User: An arginine stands out on a strand of my target, the UPF0033 domain-containing protein from Psychromonas, at a site where charged and hydrophobic side chains mix. I want to compare variants of an antibody Fv against it.

Target: MEVLDLQKIRCPMSLVKLKRYLLFYDASSNKQQDSQLCLLFSNQQAMQDIILYLDKKRYDYSSIITDKQVAIVMRISANN

Starting binder: VH: EVQLVQSGAEVKKPGESLKISCKGSGRGFKFLTVGWVRQMPGKGLEWMGDIKPVASKTTYSEKFKVQVTISADKSISTAYLQWSSLKASDTAMYYCARGHLYRGRGGGSTFEYWGQGTLVTVSS VL: DIVMTQTPLSLSVTPGQPASISCRSSQSLLNSYGDTLLHWYLQKPGQSPQLLIYKASNRFSGVPDRFSGSGSGTDFTLKISRVEAEDVGVYYCSQSLQSPITFGQGTKVEIK

Predicted complex (target, then binder):
Amino acid sequence: MEVLDLQKIRCPMSLVKLKRYLLFYDASSNKQQDSQLCLLFSNQQAMQDIILYLDKKRYDYSSIITDKQVAIVMRISANN
Amino acid sequence: EVQLVQSGAEVKKPGESLKISCKGSGRGFKFLTVGWVRQMPGKGLEWMGDIKPVASKTTYSEKFKVQVTISADKSISTAYLQWSSLKASDTAMYYCARGHLYRGRGGGSTFEYWGQGTLVTVSS
Amino acid sequence: DIVMTQTPLSLSVTPGQPASISCRSSQSLLNSYGDTLLHWYLQKPGQSPQLLIYKASNRFSGVPDRFSGSGSGTDFTLKISRVEAEDVGVYYCSQSLQSPITFGQGTKVEIK
């Protein structure tokens, strides 16, 4: 599973980085359709606009919130 | 393709302890849900429980809650299933499997990739 | 616990003919996001289970298009449009809406 580290980045730059990653992934014909991506955040507030985007675009994802980790695991293939 | 590699077959006597392993690959293993499924000889599939290694959060089937311990070592991408005292009725195939994701905040326990299984035989 | 009931428990199919397996849940498998958390697995002889269909109707990566899933609420169907020799094994439905995760009894599919 690939990891995209957004811990030192806030929206809108975190969303720009995610969109760029997904664009490159969609342009790559050698990626698996059901590949997963882990997004790392510094805090829960930093992930909120990413959640709104994922919900709007109908991605499958799970939030992980612990004392030391704020993360999203998502399925990359979403255009369904 | 994601691989889950389980430890080898075990032949044990009643009362012995056992810890079997499920090793994943990839950098994000600790963020995945790993489940354990039992299949008794000639029987169907039974969910035993699962773990999310990053949170050290385990969920058990009530049937198995006091019989086994599910754990993980995220530094080596490995999940474990452990008995303190085996019984003959523990003779079965044990699978680990990686959880599936659902839209929204759901962390699914659907199993998209499975280990090869660990046969545990407990007999006198 | 959500009880999953499969019918038939055994199915003998002539090669090239269709097959249909039913799964019924004791309660609705629809979650608050509109997803139906019903999944189908195949366990081929001597192998680990493999995912075929997730969320009632979505084919998992690498699964041939002769496999299709349908249904909603509590009644679900797995169809194989033309059974091949490699399709033999035990088919399980499963729900992941709530803990404990539960499986149907399995349907053994054989070629005859």
């Amino acid at each position: 599973m690939e990891v995209l580290d957004l811990q030192k980045i806030r929206c809108p730059m975190s969303l720009v980085k995610l969109k760029r990653y997904l664009l490159f992934y969609d342009a790559s014909s050698n990626k698996q359709q059901d590949s997963q991506l882990c997004l790392l955040f510094s805090n829960q507030q930093a992930m909120q606009d990413i959640i709104l985007y994922l919900d709007k675009k109908r991605y499958d994802y799970s939030s992980i919130i612990t004392d030391k980790q704020v993360a999203i695991v998502m399925r990359i293939s979403a255009n369904n | 393709e994601v691989q889950l590699v389980q430890s080898g077959a075990e032949v044990k006597k009643p009362g012995e302890s056992l810890k079997i392993s499920c090793k994943g690959s990839g950098r994000g293993f600790k963020f995945l849900t790993v489940g354990w499924v039992r299949q008794m000889p000639g029987k169907g599939l039974e969910w035993m429980g699962d773990i999310k290694p990053v949170a050290s959060k385990t969920t058990y089937s009530e049937k198995f809650k006091v019989q086994v311990t599910i754990s993980a070592d995220k530094s080596i991408s490995t999940a474990y299933l452990q008995w303190s005292s085996l019984k003959a009725s523990d003779t079965a195939m044990y699978y680990c499997a990686r959880g599936h994701l659902y839209r929204g905040r759901g962390g699914g326990s659907t199993f998209e990739y499975w280990g090869q299984g660990t046969l545990v035989t407990v007999s006198s | 616990d959500i009880v999953m009931t499969q019918t038939p428990l055994s199915l003998s199919v002539t090669p090239g003919q269709p097959a249909s397996i039913s799964c019924r849940s004791s309660q609705s498998l629809l979650n608050s996001y509109g997803d139906t958390l019903l999944h189908w697995y195949l366990q081929k002889p001597g192998q680990s289970p493999q995912l075929l269909i997730y969320k009632a109707s979505n084919r998992f990566s690498g699964v041939p298009d002769r496999f299709s899933g349908s249904g909603s609420g509590t009644d679900f169907t797995l169809k194989i449009s033309r059974v091949e020799a490699e399709d033999v094994g035990v088919y399980y439905c499963s729900q992941s809406l709530q803990s404990p995760i539960t499986f149907g009894q399995g349907t053994k599919v054989e070629i005859k």

Advisor: The structures and outcomes here come from a structural model, so they are plausible predictions that no measurement has verified. H: and L: mark the binder's heavy and light chains, and unprefixed residues belong to the target. Numbering runs sequentially along each chain.

User: For the first trial, I'm curious whether H:Y102K+H:R105A leaves the target bound more firmly than the starting design does.

Advisor: No, less firmly, by prediction, so the start remains the current lead. In CDR-H3, H:Tyr102 only grazes Asp60 and Tyr61, and H:Arg105 has no lasting contact. The variant cannot be placed reliably on the target, and those sparse contacts do not explain the loss.

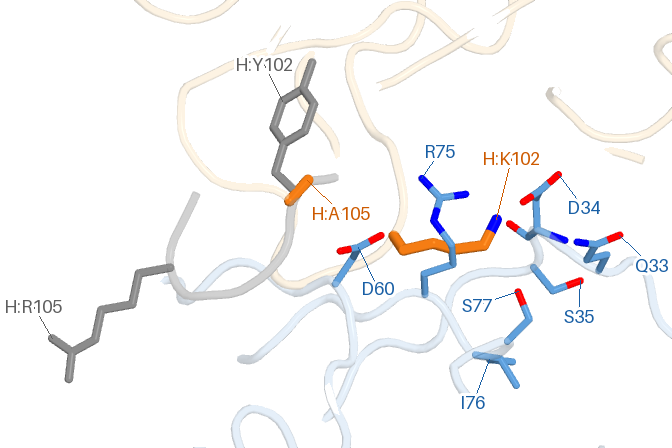
H:Y102K+H:R105A is laid onto the earlier pose near Asp34, Asp60 and Arg75, with old side chains gray, new ones orange and target residues blue. Throughout, dashed lines are the polar contacts of just the one model drawn; a bond that most other predictions lack is treated as absent in the text.

User: In what direction, if any, would H:T33D+H:H100E move binding?

Advisor: Downward, in the model. H:Thr33 in CDR-H1 has no steady partner, while H:His100 in CDR-H3 brushes Arg75. An acid might seem a natural match for that arginine, but no dependable pose emerges to support the pairing.

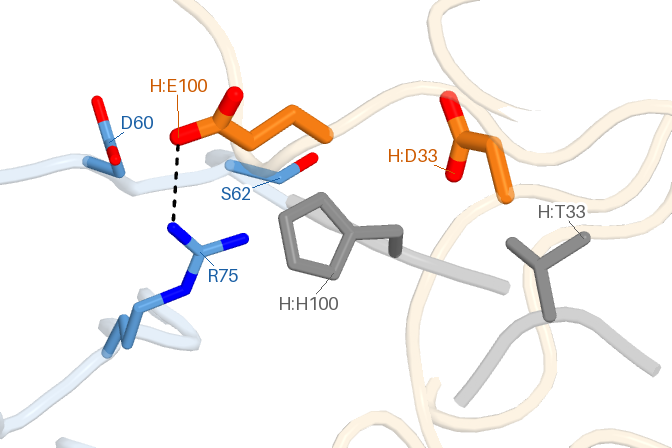
H:T33D+H:H100E is shown with the target's Asp60, Ser62 and Arg75.

User: Is H:R103S+L:F60Y harmful or helpful?

Advisor: Harmful, the prediction suggests. H:Arg103 in CDR-H3 lies against Arg58 despite their shared positive charge, and L:Phe60 in CDR-L2 rests on Asp34. Serine would remove the repulsion along with most of the side chain, but the new arrangement is uncertain, and neither substitution can be blamed alone.

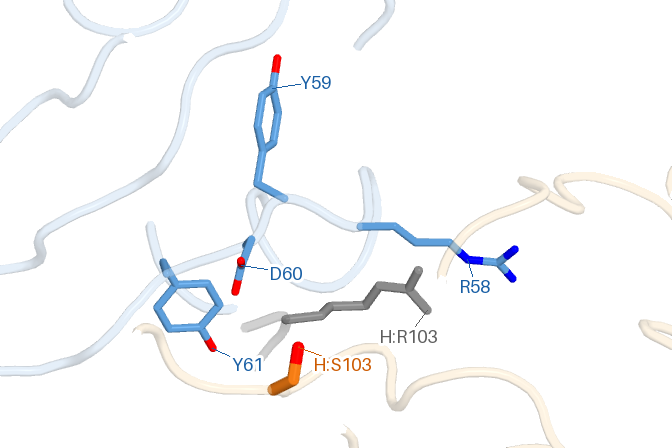
H:R103S appears beside the target's Arg58, Asp60 and Tyr61.

User: Would H:G104V strengthen how the binder grips the target?

Advisor: No, it weakens the predicted grip. H:Gly104 skims Tyr61 and Ser62, and the valine variant has no clear placement. Glycine permits backbone shapes that branched valine resists, so CDR-H3 may need that freedom here.

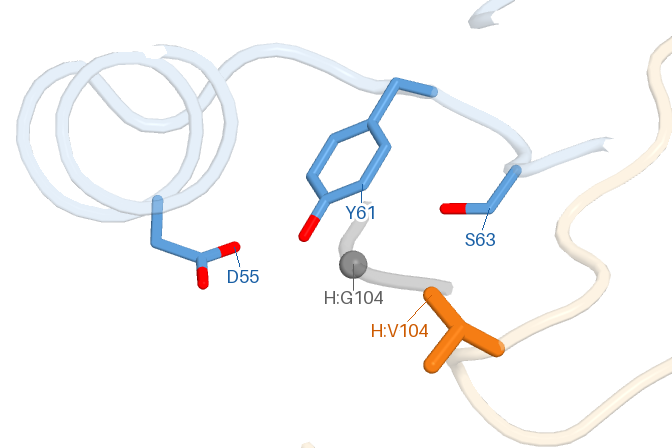
H:G104V is overlaid on the earlier pose near Asp55, Tyr61 and Ser63.

User: Is binding impaired by H:F31V?

Advisor: Yes, modelled binding is impaired. H:Phe31 in CDR-H1 nestles against a largely hydrophobic patch formed by Cys38, Leu40, Ile64, Gln69 and Ala71. Valine's contacts are unresolved, but it is probably too short to cover the surface that the ring does.

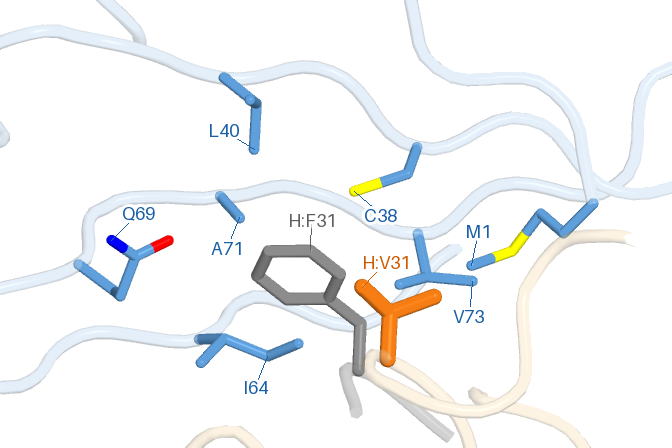
H:F31V is set onto the earlier pose among Cys38, Leu40, Ile64 and Gln69.

User: Suppose someone swaps in H:Y102R+H:G106Y. Would that be an upgrade for binding?

Advisor: No, a predicted downgrade. H:Tyr102 sits lightly by Asp60 and Tyr61, and H:Gly106, further along CDR-H3, has no consistent contact. Arginine could in principle pair with Asp60, but the model settles on no trustworthy complex, leaving the cause open.

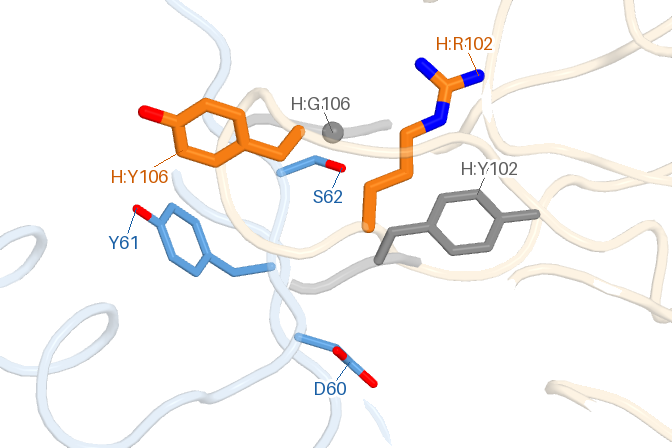
H:Y102R+H:G106Y is drawn with the target's Asp60, Tyr61 and Ser62.

User: I'd like your view on whether H:H100N+H:L101G holds the target more firmly than the current lead does.

Advisor: No, it is expected to hold less firmly. In the current lead, H:His100 just reaches Arg75 and H:Leu101 leans on Ser62. Shrinking both may remove useful surface or loosen CDR-H3, though there is no reliable pose to check this against.

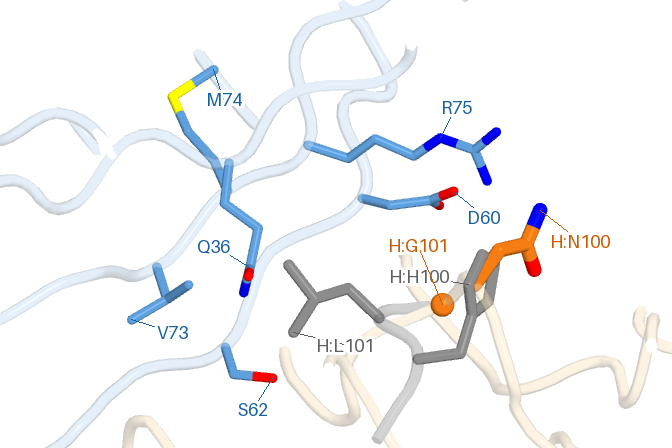
H:H100N+H:L101G is shown near the target's Asp60, Ser62 and Arg75.

User: Which way, if any, would H:L32D move binding?

Advisor: Downward, as computed, so the starting design is still the current lead. H:Leu32 in CDR-H1 rests against Met1. Aspartate gives up that greasy surface and is costly to take out of water, which may matter in this setting, although its position is undetermined.

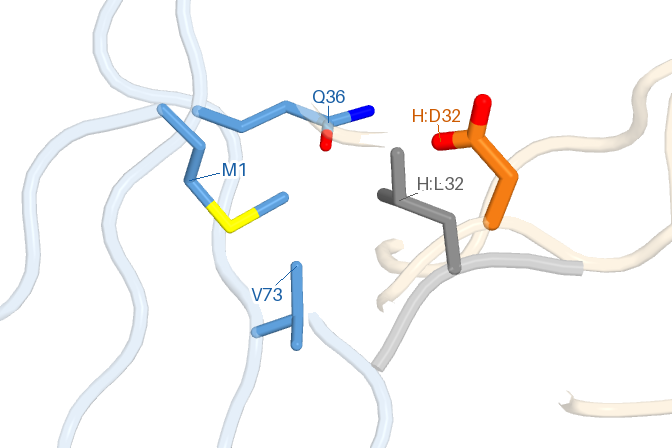
H:L32D appears with the target's Met1, Gln36 and Val73.

User: Is H:F31Y harmful or helpful?

Advisor: Helpful, and by a large predicted margin. H:Tyr31 keeps the ring's contacts with Cys38, Leu40, Ile64, Gln69 and Ala71, and adds a hydrogen bond to Gln69. Tyrosine seems to suit a hydrophobic patch with a polar rim, offering something to each.

Elsewhere, H:Gly28 gains a backbone-to-backbone hydrogen bond with Met1, H:His100 settles against Arg75, and H:Arg103 forms a salt bridge with Asp55, while H:Glu112 loses its hydrogen bond to Gln36. This variant becomes the current lead.

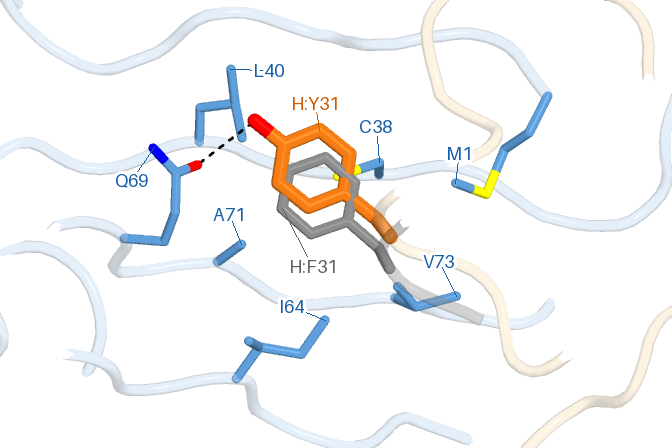
H:F31Y is shown among the target's Cys38, Leu40, Ile64, Gln69 and Ala71.

User: Would adding H:R27Y strengthen the grip?

Advisor: No, the modelled grip is far weaker. H:Arg27 in CDR-H1 makes only glancing contact with Met1 and Val3, and the tyrosine variant finds no convincing placement. Such light contacts do not account for so large a drop.

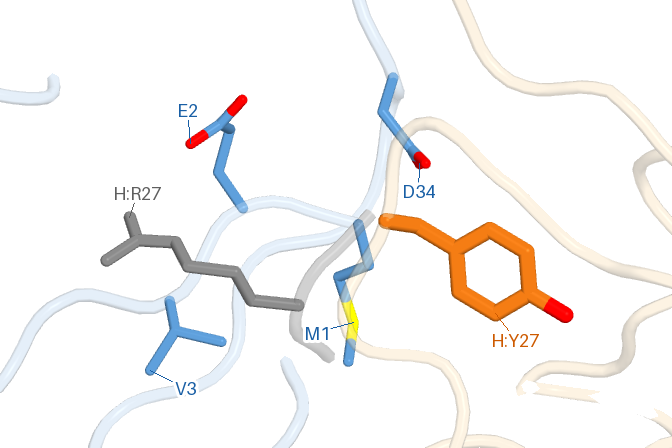
H:R27Y is laid onto the earlier pose beside Met1, Glu2, Val3 and Asp34.

User: Is binding impaired by H:G28E?

Advisor: Yes, severely, according to the prediction. H:Gly28 in CDR-H1 hydrogen bonds to Met1, backbone to backbone, whereas the glutamate variant's pose is unclear. That close approach may require glycine's small size or flexibility.

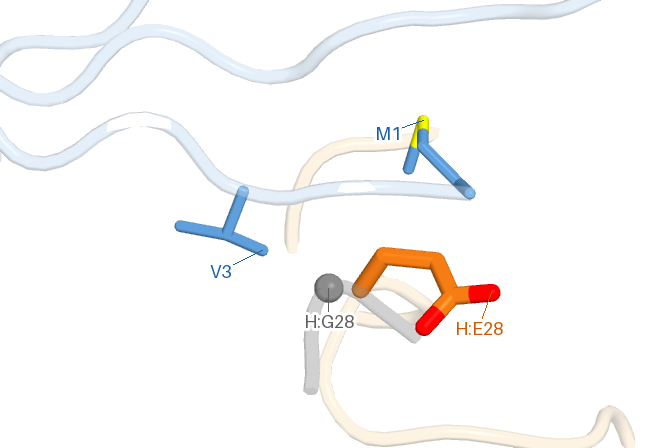
H:G28E is drawn next to the target's Met1 and Val3.

User: Suppose L:Y54E goes in. Would that be an upgrade?

Advisor: No, a computed downgrade. The framework residue L:Tyr54 lies against Arg75. Glutamate forms a salt bridge with that arginine but also comes close to the negative Asp60. H:Glu112 regains its hydrogen bond to Gln36, while H:Arg103 loses one to Tyr61 and L:Lys55 no longer presses against Asp60. Repulsion and lost packing plausibly outweigh the new salt bridge.

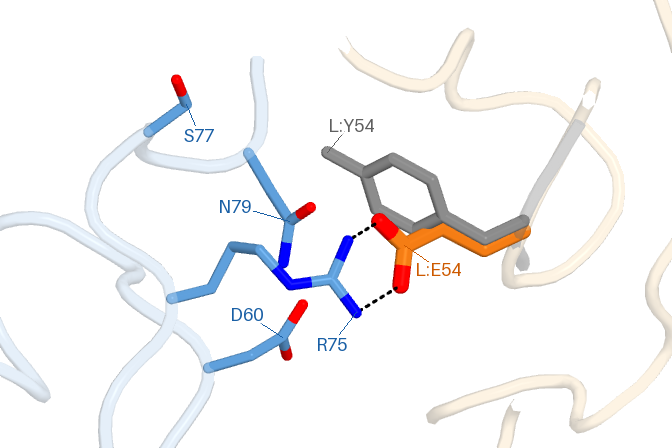
L:Y54E appears with the target's Asp60, Arg75, Ser77 and Asn79.

User: I'm curious whether H:H100F+H:L101I leaves the target bound more firmly than the current lead does.

Advisor: Yes, far more firmly, in the prediction. In the current lead, H:His100 contacts Asp60, Tyr61, Met74 and Arg75. H:Phe100 gives up Tyr61, keeps the others and reaches Gln36 and Val73. H:Ile101 retains the backbone hydrogen bond that leucine makes to Ser62.

H:Glu112 trades packing against Gln36 for a hydrogen bond to it, H:Arg98 loses its own bond to Gln36, and H:Tyr31 loses contact with Ile64. The larger, less polar ring may fit the strand surface better, but this trial does not separate the substitutions. Both are carried forward.

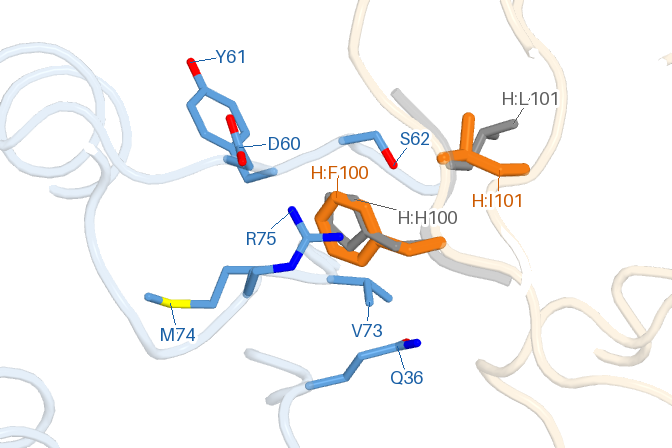
H:H100F+H:L101I is shown with the target's Gln36, Ser62, Val73, Met74 and Arg75.

User: In what direction, if any, would H:V54D move binding?

Advisor: Downward, the model indicates. H:Val54 in CDR-H2 sits against Ile64 and Gln69. Aspartate replaces that packing with a hydrogen bond to Gln69, and H:Tyr31 loses its bond to the same residue. Although H:Phe100 picks up Tyr61, the binder seems to sacrifice hydrophobic contact merely to exchange one hydrogen bond for another.

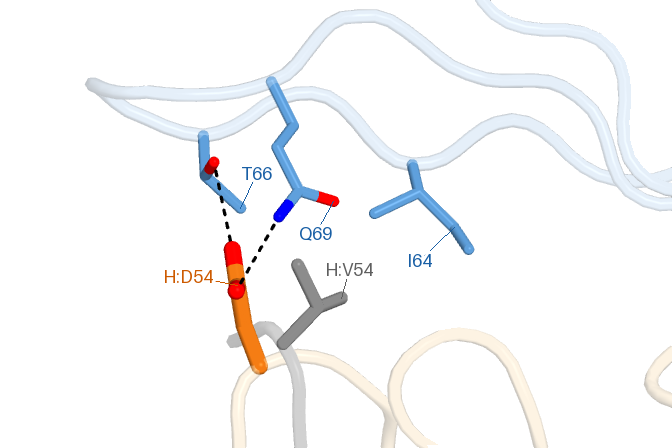
H:V54D is drawn beside the target's Ile64, Thr66 and Gln69.

User: On the current lead, is H:L32D harmful or helpful?

Advisor: Helpful, by prediction, and it joins the current lead. Where H:Leu32 rests on Met1, H:Asp32 hydrogen bonds to that residue's backbone. New packing also appears between H:Lys52 and Ile64, H:Phe100 and Tyr61, and H:Glu112 and Gln36.

The same substitution ranks worse on the starting design, so its value depends on context. Perhaps the intervening substitutions seat the loops so that aspartate can reach a partner.

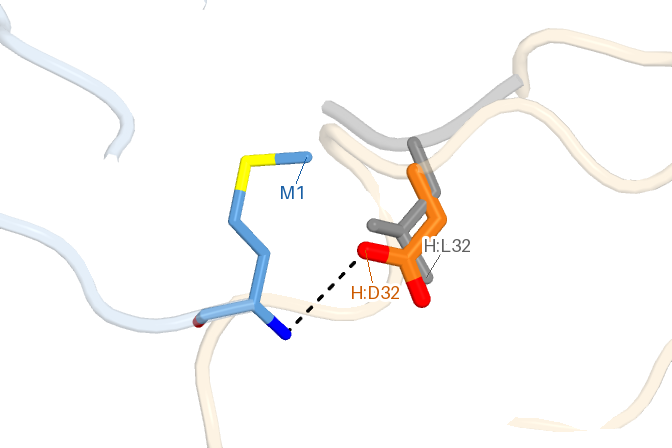
H:L32D is shown next to the target's Met1.

User: Would H:Y102K+H:R103W strengthen the binder's grip?

Advisor: No, it greatly weakens the predicted grip. In the current lead, H:Tyr102 lies against Asp60 and hydrogen bonds to Arg75. H:Arg103 forms a salt bridge with Asp55, and both rests on and hydrogen bonds to Tyr61. The variant has no dependable pose. Tryptophan cannot keep the salt bridge, and lysine may be repelled by Arg75, so either could contribute.

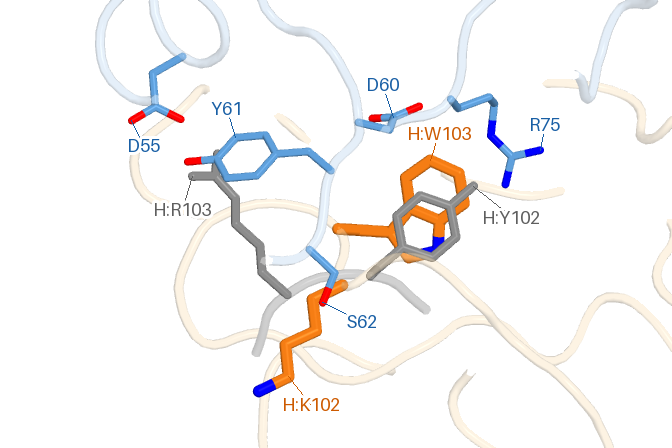
H:Y102K+H:R103W appears with the target's Asp55, Asp60, Tyr61 and Arg75.

User: Which design ranks best overall?

Advisor: The one carrying H:F31Y+H:L32D+H:H100F+H:L101I, which is predicted to bind far better than the start and has a confidently modelled interface.

Its sequence: VH: EVQLVQSGAEVKKPGESLKISCKGSGRGFKYDTVGWVRQMPGKGLEWMGDIKPVASKTTYSEKFKVQVTISADKSISTAYLQWSSLKASDTAMYYCARGFIYRGRGGGSTFEYWGQGTLVTVSS VL: DIVMTQTPLSLSVTPGQPASISCRSSQSLLNSYGDTLLHWYLQKPGQSPQLLIYKASNRFSGVPDRFSGSGSGTDFTLKISRVEAEDVGVYYCSQSLQSPITFGQGTKVEIK

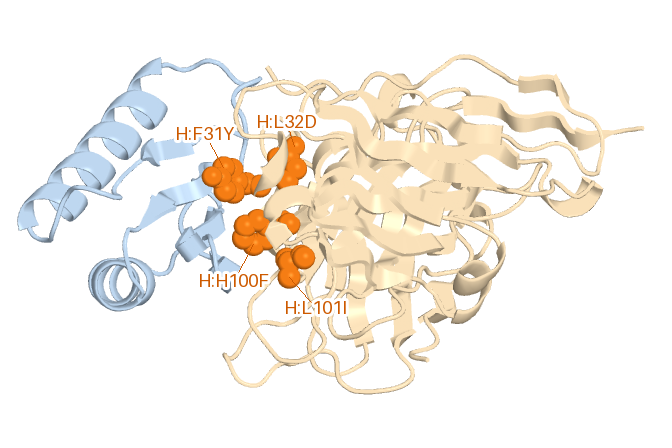
The whole final complex shows the target in pale blue and the binder in pale orange, with side chains that differ from the start as orange spheres.

User: What does this target want from a binder?

Advisor: The predictions favor aromatic rings on its strands: tyrosine at H:31, covering Cys38 and Leu40 while bonding to Gln69, and phenylalanine at H:100, lying across Val73, Met74 and Arg75, with isoleucine beside it at H:101. Near Met1 they favor glycine at H:28 and, with those other substitutions present, aspartate at H:32. Hydrophobic H:Val54 suits Ile64, and H:Arg27 is preferred to tyrosine for reasons the contacts leave unclear.

Around these, the modelled interface pairs H:Arg98 with Asp34, H:Arg103 with Asp55, L:Lys55 with Asp60 and H:Glu112 with Arg75, which also meets H:Tyr102 and L:Tyr54.

The predictions argue against shrinking the side chain at H:31, enlarging H:Gly28 or H:Gly104, or exchanging the packing at H:54 or L:54 for an acid. Variants with a positive residue at H:102, or glutamate or asparagine at H:100, also fare worse, though always alongside another substitution. Because Asp60 and Arg75 lie close together, a charge that attracts one risks repelling the other, and an uncharged ring appears the safer choice between them.